# Interface edits in a minibinder against a Halomonas DUF427 protein

The target is a DUF427 family protein from Halomonas, or possibly one domain of it. Its binding site combines an exposed strand edge, several aromatic side chains and loops rich in charged residues.

Target sequence: MKKPTSKRLPMANYTTPRINLHPHTRRVQIYHRDTLLADTSDVIELREKDYPQRQYLPRSDVDMSKPTTSTAVTHCPDKGDSTYYSLPDLLDIAWSYDHPIDEMSAIAGRLAFDSNKMTELVE

Starting minibinder, 69 residues: RKYKSRFNVDSSVKNLSPELREKFVEKLKERLKDVDKVYVDEDGNVYTDKAGDEAALLDLIREVLKEIQ

The predicted pose of the binder on its target:
């Protein structure tokens, strides 16, 4: 298998003491009611002990015309600073780490969605 | 030593009265597990020594804000 010649190597199964990143190709779809917001088979599943698994989707596979940036921001020492996104009727339904720590570089710019607020289908 | 996690929710935390801010800190510490410290600065940033899923922790902070008011 040929690896890219870019400055960044493909990153798989990154771990910190608390977090594991697992790339997968199962299809993930995100809906708000009947509206499809995202559909991809290029997914990174973030596993964090005692918390829900999160599906990090490429920004290019998300309909970015629907969400808007929220005012909320957070910092996690094991991931970095996150930006949050909202829909007109739902606050903070998604987030992204656009400049994560090096260990989390595989999820840089990807969006994850709150599965309690959105319909998340994973195949 | 610095707090590990920071949450800038919105102006509602900044606008808490000193009494409500104390209630907020006490209640948040009760709801968080394995937490020694919770602090709120002048700008309304919430700090904790708990690391975890930021969206889940943000939701918990919002629940506590609702409960104390």

The binder's first strand pairs with the target backbone at Val73 and His75. A binder loop lies against target Tyr51 and Pro77, and the binder's third helix crosses target Tyr84 and Trp95 to reach Leu91 and Asp92.

All structures and effects come from comparing computed models, not from measurement. Each variant is built on and compared with the template, meaning the best design up to that point. Edited residues always belong to the binder.

## 1. Arg62 to Asn

Arg62, in the third helix, rests against target Leu91 and forms a salt bridge with Asp92. With Asn in its place, predicted affinity decreases sharply. The variant cannot be placed reliably on the target. A short, neutral amide probably lacks both the reach and the charge to hold this part of the helix down.

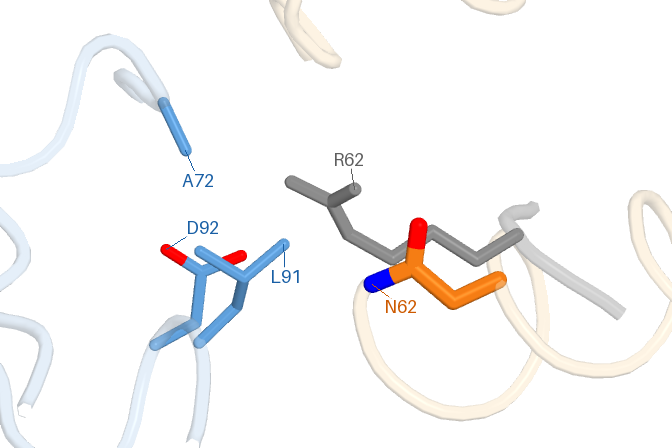
Arg62 to Asn, with the old side chain in gray, the new one in orange, and target Ala72, Leu91 and Asp92 in blue. Each close-up shows one of several predicted models, with close polar atoms joined by dashes; some don't hold up in repeat predictions, and the text doesn't count them.

## 2. Arg6 to Phe and Arg62 to Lys

Arg6, in the first strand, pairs with the backbone of target His75, lies against that residue and forms a salt bridge with Asp81. Arg62 contacts target Leu91 and Asp92. Changing them to Phe and Lys is computed to be unfavorable.

Phe6 keeps the backbone bond and touches target Val73 and His75, but cannot pair with Asp81. Lys62 retains its salt bridge, loses target Leu91 and sits near the like charge of target Lys117. Either edit could be responsible.

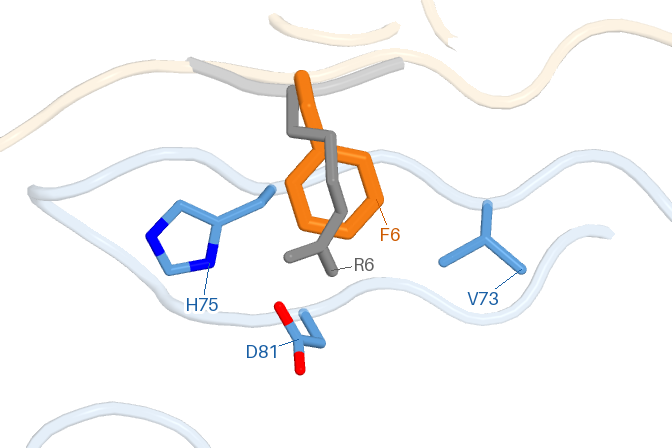
Arg6 to Phe, shown with target Val73, His75 and Asp81.

## 3. Arg6 to Lys and Ala55 to Gly

Lys replaces Arg6 beside target His75 and Asp81, and Gly replaces Ala55, whose methyl group meets target Trp95. The modelled interaction gets weaker.

Lys6 keeps only the backbone bond, and Gly55 merely grazes the target. Glycine removes a nonpolar contact and tends to destabilize helices, which may contribute, although this variant cannot separate the two edits.

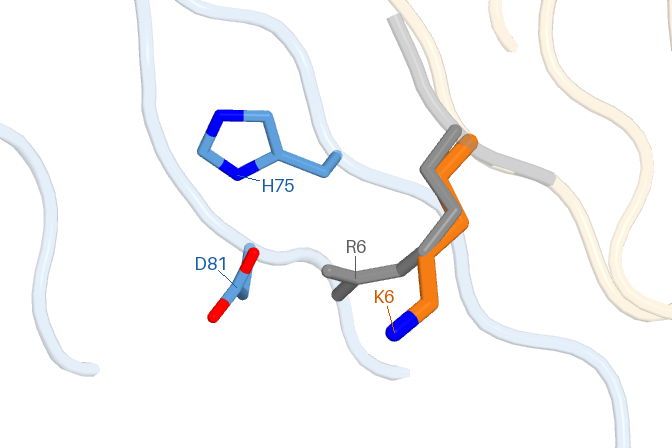
Arg6 to Lys beside target His75 and Asp81.

## 4. Asp53 to Asn

Loop residue Asp53 touches target Tyr51 and forms a salt bridge with target Arg54. Its backbone hydrogen-bonds to target Glu48, leaving two negative charges close together. The edit to Asn is predicted to improve binding greatly, and the variant becomes the template.

Asn53 stays against target Tyr51 and hydrogen-bonds to target Arg54. Elsewhere a few contacts lapse, while binder Val9 gains a backbone hydrogen bond to target Thr71 and binder Leu58 reaches target Ala72 and Thr74. Relief of the repulsion with Glu48 seems to be worth more than the salt bridge.

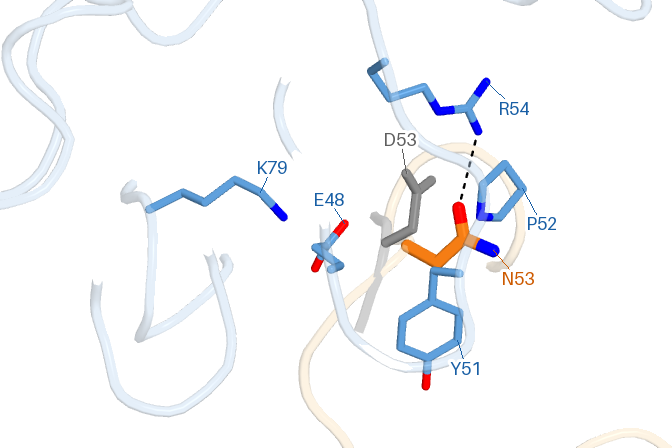
Asp53 to Asn among target Glu48, Tyr51, Pro52, Arg54 and Lys79.

## 5. Arg6 to Glu and Ala51 to Met

Arg6, the partner of target Asp81, becomes Glu, and loop residue Ala51, which sits on target Pro77, becomes Met. The variant comes out far behind in the prediction. No dependable bound arrangement emerges. Repulsion between Glu6 and target Asp81 is a plausible cause, but Met51 may also play a part.

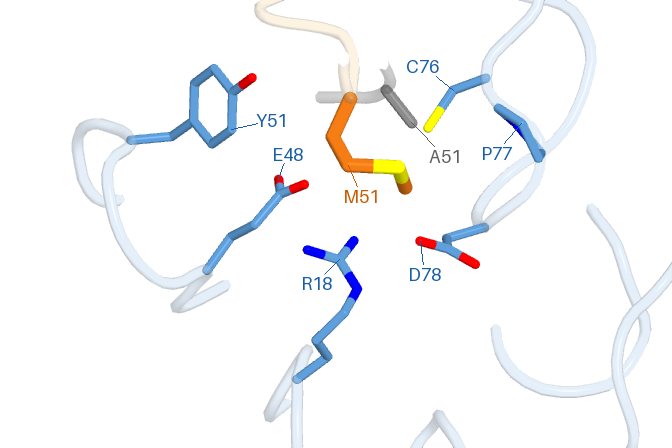
Ala51 to Met, shown with target Arg18, Glu48, Tyr51, Cys76, Pro77 and Asp78.

## 6. Lys33 to Gly and Leu60 to Ile

Neither Lys33, in a loop, nor Leu60, in the third helix, makes a consistent contact with the target. With Gly and Ile at these positions, predicted affinity increases, and both edits are carried forward.

The new residues also lack steady target contacts, and binder Leu58 loses its contact with target Thr74. The contacts do not explain the gain.

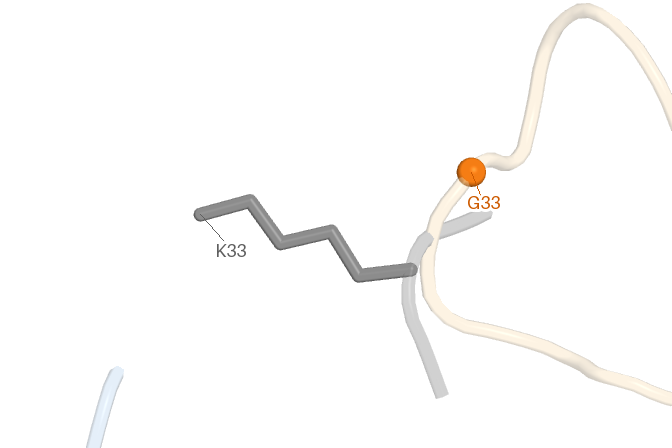
Lys33 to Gly, with no target residue near enough to be drawn.

## 7. Asn8 to Tyr and Arg62 to Tyr

Tyrosine replaces both Asn8, which pairs with the backbone of target Val73, and Arg62, which contacts target Leu91 and Asp92. The modelled interaction gets much weaker.

Tyr8 preserves the strand pairing and adds packing against target Val73. Tyr62 touches and hydrogen-bonds to target Asp92, but the salt bridge and the Leu91 contact are gone. Given variant 1, position 62 is the likelier source of the loss.

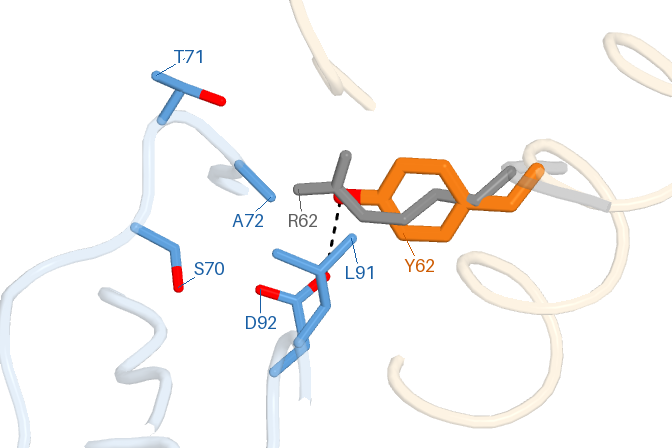
Arg62 to Tyr near target Ser70, Thr71, Ala72, Leu91 and Asp92.

## 8. Gly52 to Gln and Arg62 to Ile

Loop residue Gly52 lightly brushes target Arg18, Glu48, Tyr51, Cys76 and Lys79, while Arg62 pairs with target Asp92. Changing them to Gln and Ile is predicted to impair binding severely.

The binder's position on the target becomes uncertain. Ile cannot form a salt bridge, and Gln may not fit where glycine sits, but their separate effects are unknown.

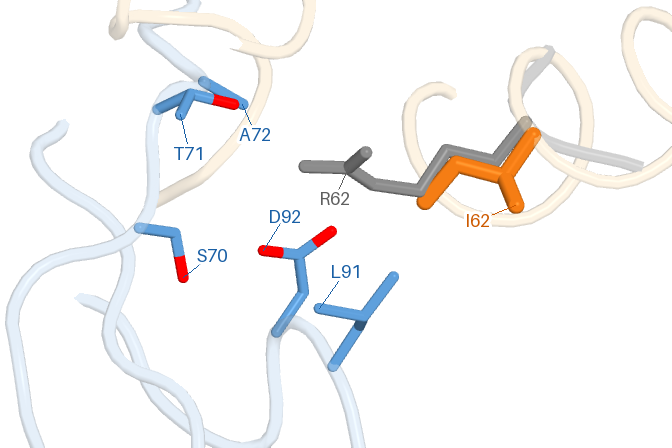
Arg62 to Ile, with the variant laid onto the template's pose near target Ser70, Thr71, Ala72, Leu91 and Asp92.

## 9. Lys4 to Ser and Asn8 to Tyr

Both edits fall in the first strand, where Lys4 leans on target Pro77 and Asn8 pairs with target Val73. Predicted affinity is essentially unchanged, and the template is retained.

Ser4 makes little contact, Tyr8 keeps the backbone bond, and binder Lys50 now touches target Tyr51. Both positions appear tolerant, which further points to Arg62 to Tyr as the costly edit in variant 7.

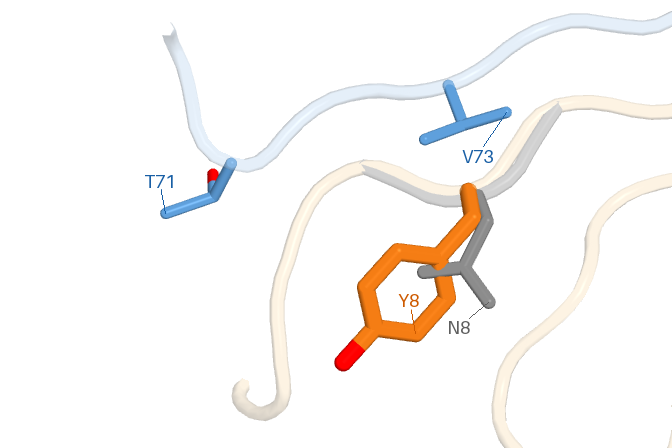
Asn8 to Tyr beside target Thr71 and Val73.

## 10. Glu54 to Asn and Arg62 to Asn

Glu54, in the third helix, lies against target Thr74 and Cys76 and forms a salt bridge with Lys79, although target Glu48 is close. Arg62 bridges to target Asp92. Replacing both with Asn is computed to be strongly unfavorable.

Neither Asn makes more than a glancing contact, and both salt bridges disappear. Because Arg62 to Asn is very costly alone in variant 1, the importance of Glu54 remains unresolved.

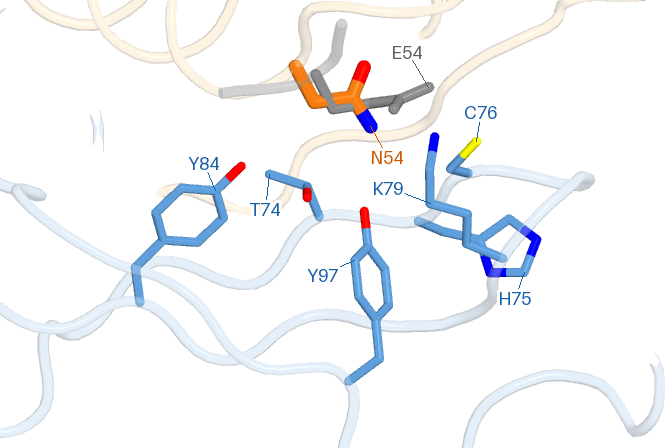
Glu54 to Asn among target Thr74, His75, Cys76, Lys79, Tyr84 and Tyr97.

## 11. Gly52 to Leu

Leu adds a branched side chain at Gly52, which skims several target residues, including Tyr51 and Cys76. Predicted affinity decreases by a wide margin.

Leu52 gains no substantial contact, and its neighbors change partners. Binder Asn53 loses its hydrogen bond to target Arg54, and binder Glu54 moves from target Thr74 and Cys76 toward Trp95 and Tyr97. The loop probably needs the small size or backbone freedom of glycine to seat the helix that follows.

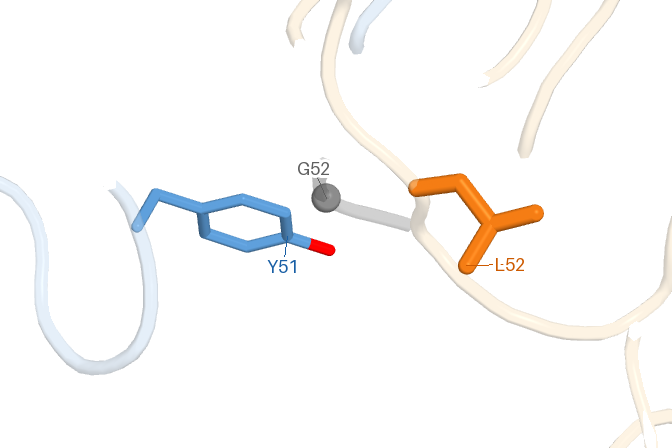
Gly52 to Leu near target Tyr51, with the old binder laid onto the new pose.

## 12. Phe7 to Ala

The edit to Ala removes the ring of Phe7, a first-strand residue that covers target Thr74. This variant comes out far behind the template in the prediction.

Ala7 hardly reaches the target. Despite a few new contacts elsewhere, binder Ala51 leaves target Pro77, and binder Glu54 leaves target Thr74 and Cys76. The ring likely supplies nonpolar packing that also keeps the nearby loop and helix in position.

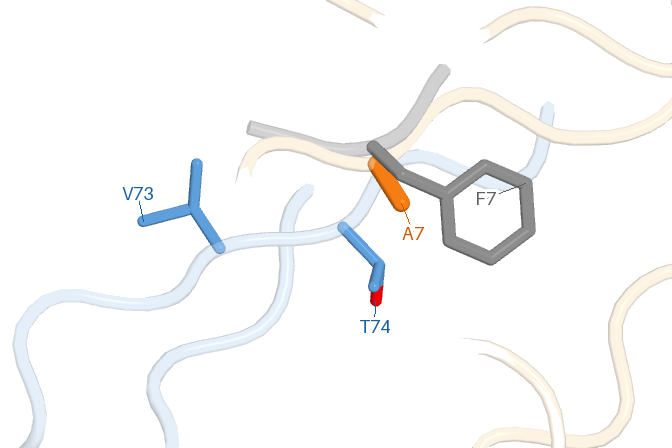
Phe7 to Ala, shown with target Val73 and Thr74.

## 13. Arg6 to Lys

Arg6, which contacts target His75 and Asp81, becomes Lys, this time without a second edit. The modelled interaction stays about as strong, and the template keeps Arg.

Lys6 holds the backbone bond to target His75 but loses the packing and the salt bridge, so these seem dispensable, at least while the residue stays positive. This suggests that Ala55 to Gly accounts for the loss in variant 3, although the templates differ.

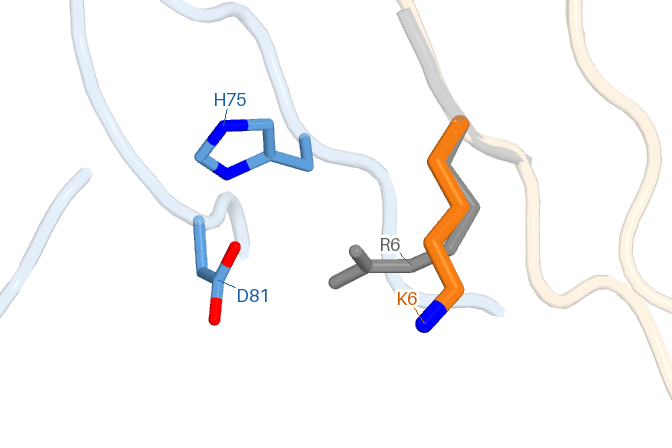
Arg6 to Lys, shown with target His75 and Asp81.

## 14. Val9 to Pro and Asn53 to Asp

Val9, just past the first strand, uses its backbone to hydrogen-bond with target Thr71 and Ala72. Asn53 contacts target Tyr51 and Arg54. Introducing Pro and restoring Asp is predicted to impair binding greatly.

Pro9, which has no backbone NH, makes neither bond. Asp53 regains its salt bridge but again places a negative charge beside target Glu48, and binder Leu58 loses target Ala72 and Asp92. The result agrees with variant 4, though proline may add a cost of its own.

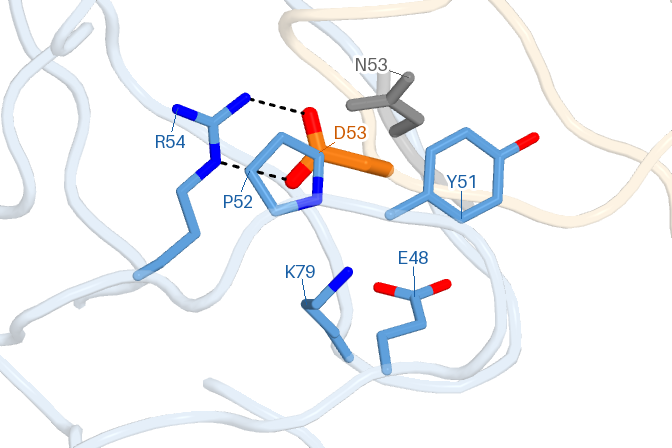
Asn53 to Asp among target Glu48, Tyr51, Pro52, Arg54 and Lys79.

## 15. Asn8 to Leu

Nonpolar Leu replaces Asn8, whose only contact is a backbone bond with target Val73. The edit is computed to be roughly neutral and is not carried forward. Leu8 makes the same bond, consistent with a position that contributes mainly through its backbone.

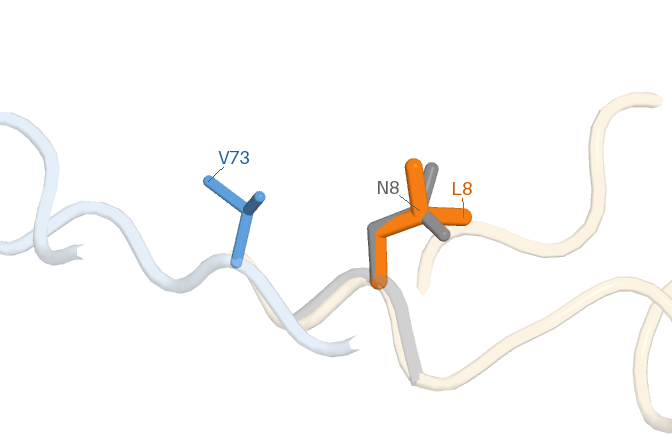
Asn8 to Leu beside target Val73.

## 16. Leu57 to Lys and Asp59 to Thr

In the third helix, Leu57 has no lasting target contact. Asp59 forms a salt bridge with target Lys117 but also lies near target Asp92 and Asp114. With Lys and Thr, the modelled interaction gets stronger, and this variant becomes the template.

Lys57 lies against target Tyr51 and hydrogen-bonds to it, and Thr59 does the same with target Lys117. Binder Asp34 and Lys50 also close on target Tyr51, with Lys50 forming a salt bridge to target Asp50, while binder Val9 loses its bond to target Thr71. The gain may reflect better enclosure of the tyrosine, less repulsion among acidic groups, or both.

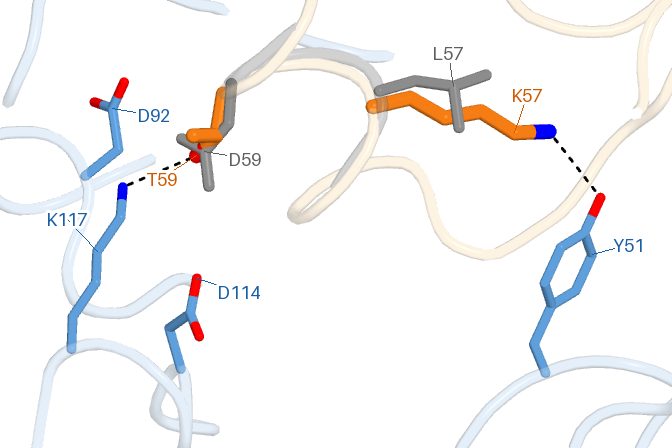
Asp59 to Thr and Leu57 to Lys, shown with target Tyr51, Asp92, Asp114 and Lys117.

## 17. Asn8 to Met and Ala51 to Lys

Met replaces Asn8, the strand partner of target Val73, and Lys replaces Ala51, next to target Pro77. Predicted affinity decreases steeply.

Neither new residue holds a steady contact. Binder Lys4 loses target Pro77, and binder Lys50 loses target Asp50 and Tyr51. Since position 8 accepts Tyr and Leu, Lys51 is the likelier cause, perhaps through repulsion by nearby target Arg18.

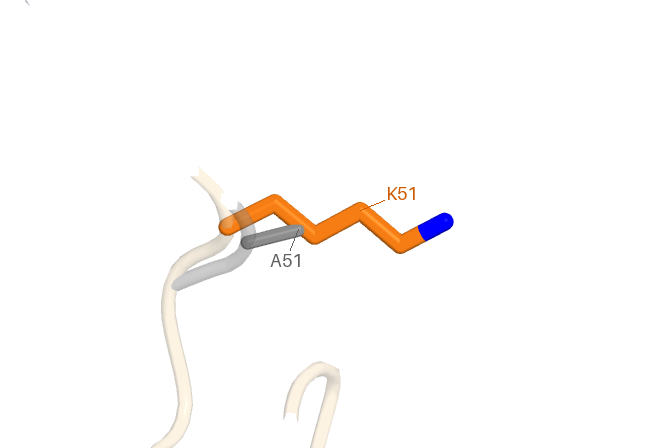
Ala51 to Lys, with the old binder laid onto the new pose and no target residue near enough to be drawn.

## 18. Ala51 to Glu

Glu puts a longer, acidic side chain in place of Ala51, which touches target Pro77. The variant comes out about level in the prediction, so the template stands.

Glu51 contacts target Arg18, Cys76 and Pro77 and forms a salt bridge with Arg18, but it also approaches target Asp78. Attraction and repulsion may roughly cancel.

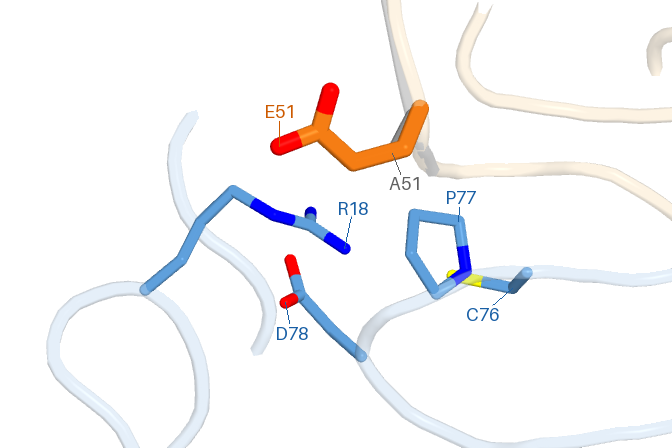
Ala51 to Glu among target Arg18, Cys76, Pro77 and Asp78.

## The final design

The best design is variant 16, which carries Lys33 to Gly, Asp53 to Asn, Leu57 to Lys, Asp59 to Thr and Leu60 to Ile. It comes out far ahead of the starting design in the prediction, and its interface is modelled with confidence.

Final sequence: RKYKSRFNVDSSVKNLSPELREKFVEKLKERLGDVDKVYVDEDGNVYTDKAGNEAAKLTIIREVLKEIQ

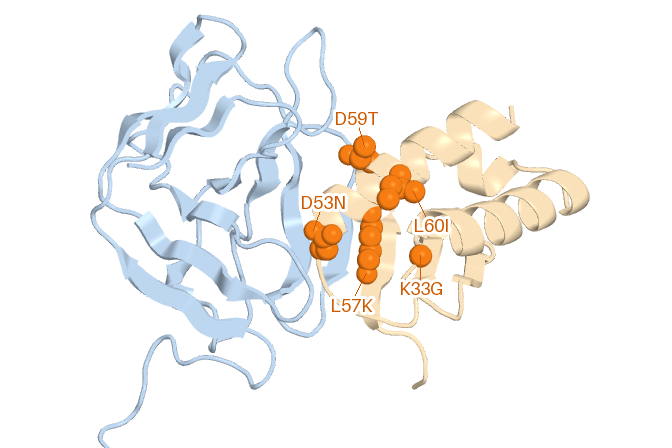
The whole final complex, with the target in pale blue, the binder in pale orange and the side chains that differ from the start as orange spheres.

## What this target wants from a binder

The predictions favor a binder strand paired with target Val73 and His75, and a helix laid across target Tyr84 and Trp95. Single edits mark three binder residues as worth preserving: Phe7, a large nonpolar group on target Thr74; Gly52, in the loop before the helix; and Arg62, which reaches both target Leu91 and Asp92. Every variant lacking Arg62 is computed to be unfavorable. Indirect evidence also favors Ala over Gly at binder position 55. Binder Glu54 and Leu58 are well embedded in the interface, but neither is tested alone.

Near the target's mixed charges, the predictions favor neutral hydrogen-bonding residues over aspartate, even at the price of a salt bridge. The evidence is clearest for binder Asn53. Thr59 fits the same pattern, although its gain comes together with that of Lys57, which engages target Tyr51.

Binder positions 4 and 8 appear permissive, position 6 accepts Arg or Lys, and position 51 accepts Ala or Glu. The predictions argue against Asp at 53, bulk at 52, a small residue at 7 and replacement of Arg62. Glu or Phe at 6, Pro at 9, and Lys or Met at 51 also warrant caution, though each appears only alongside another edit.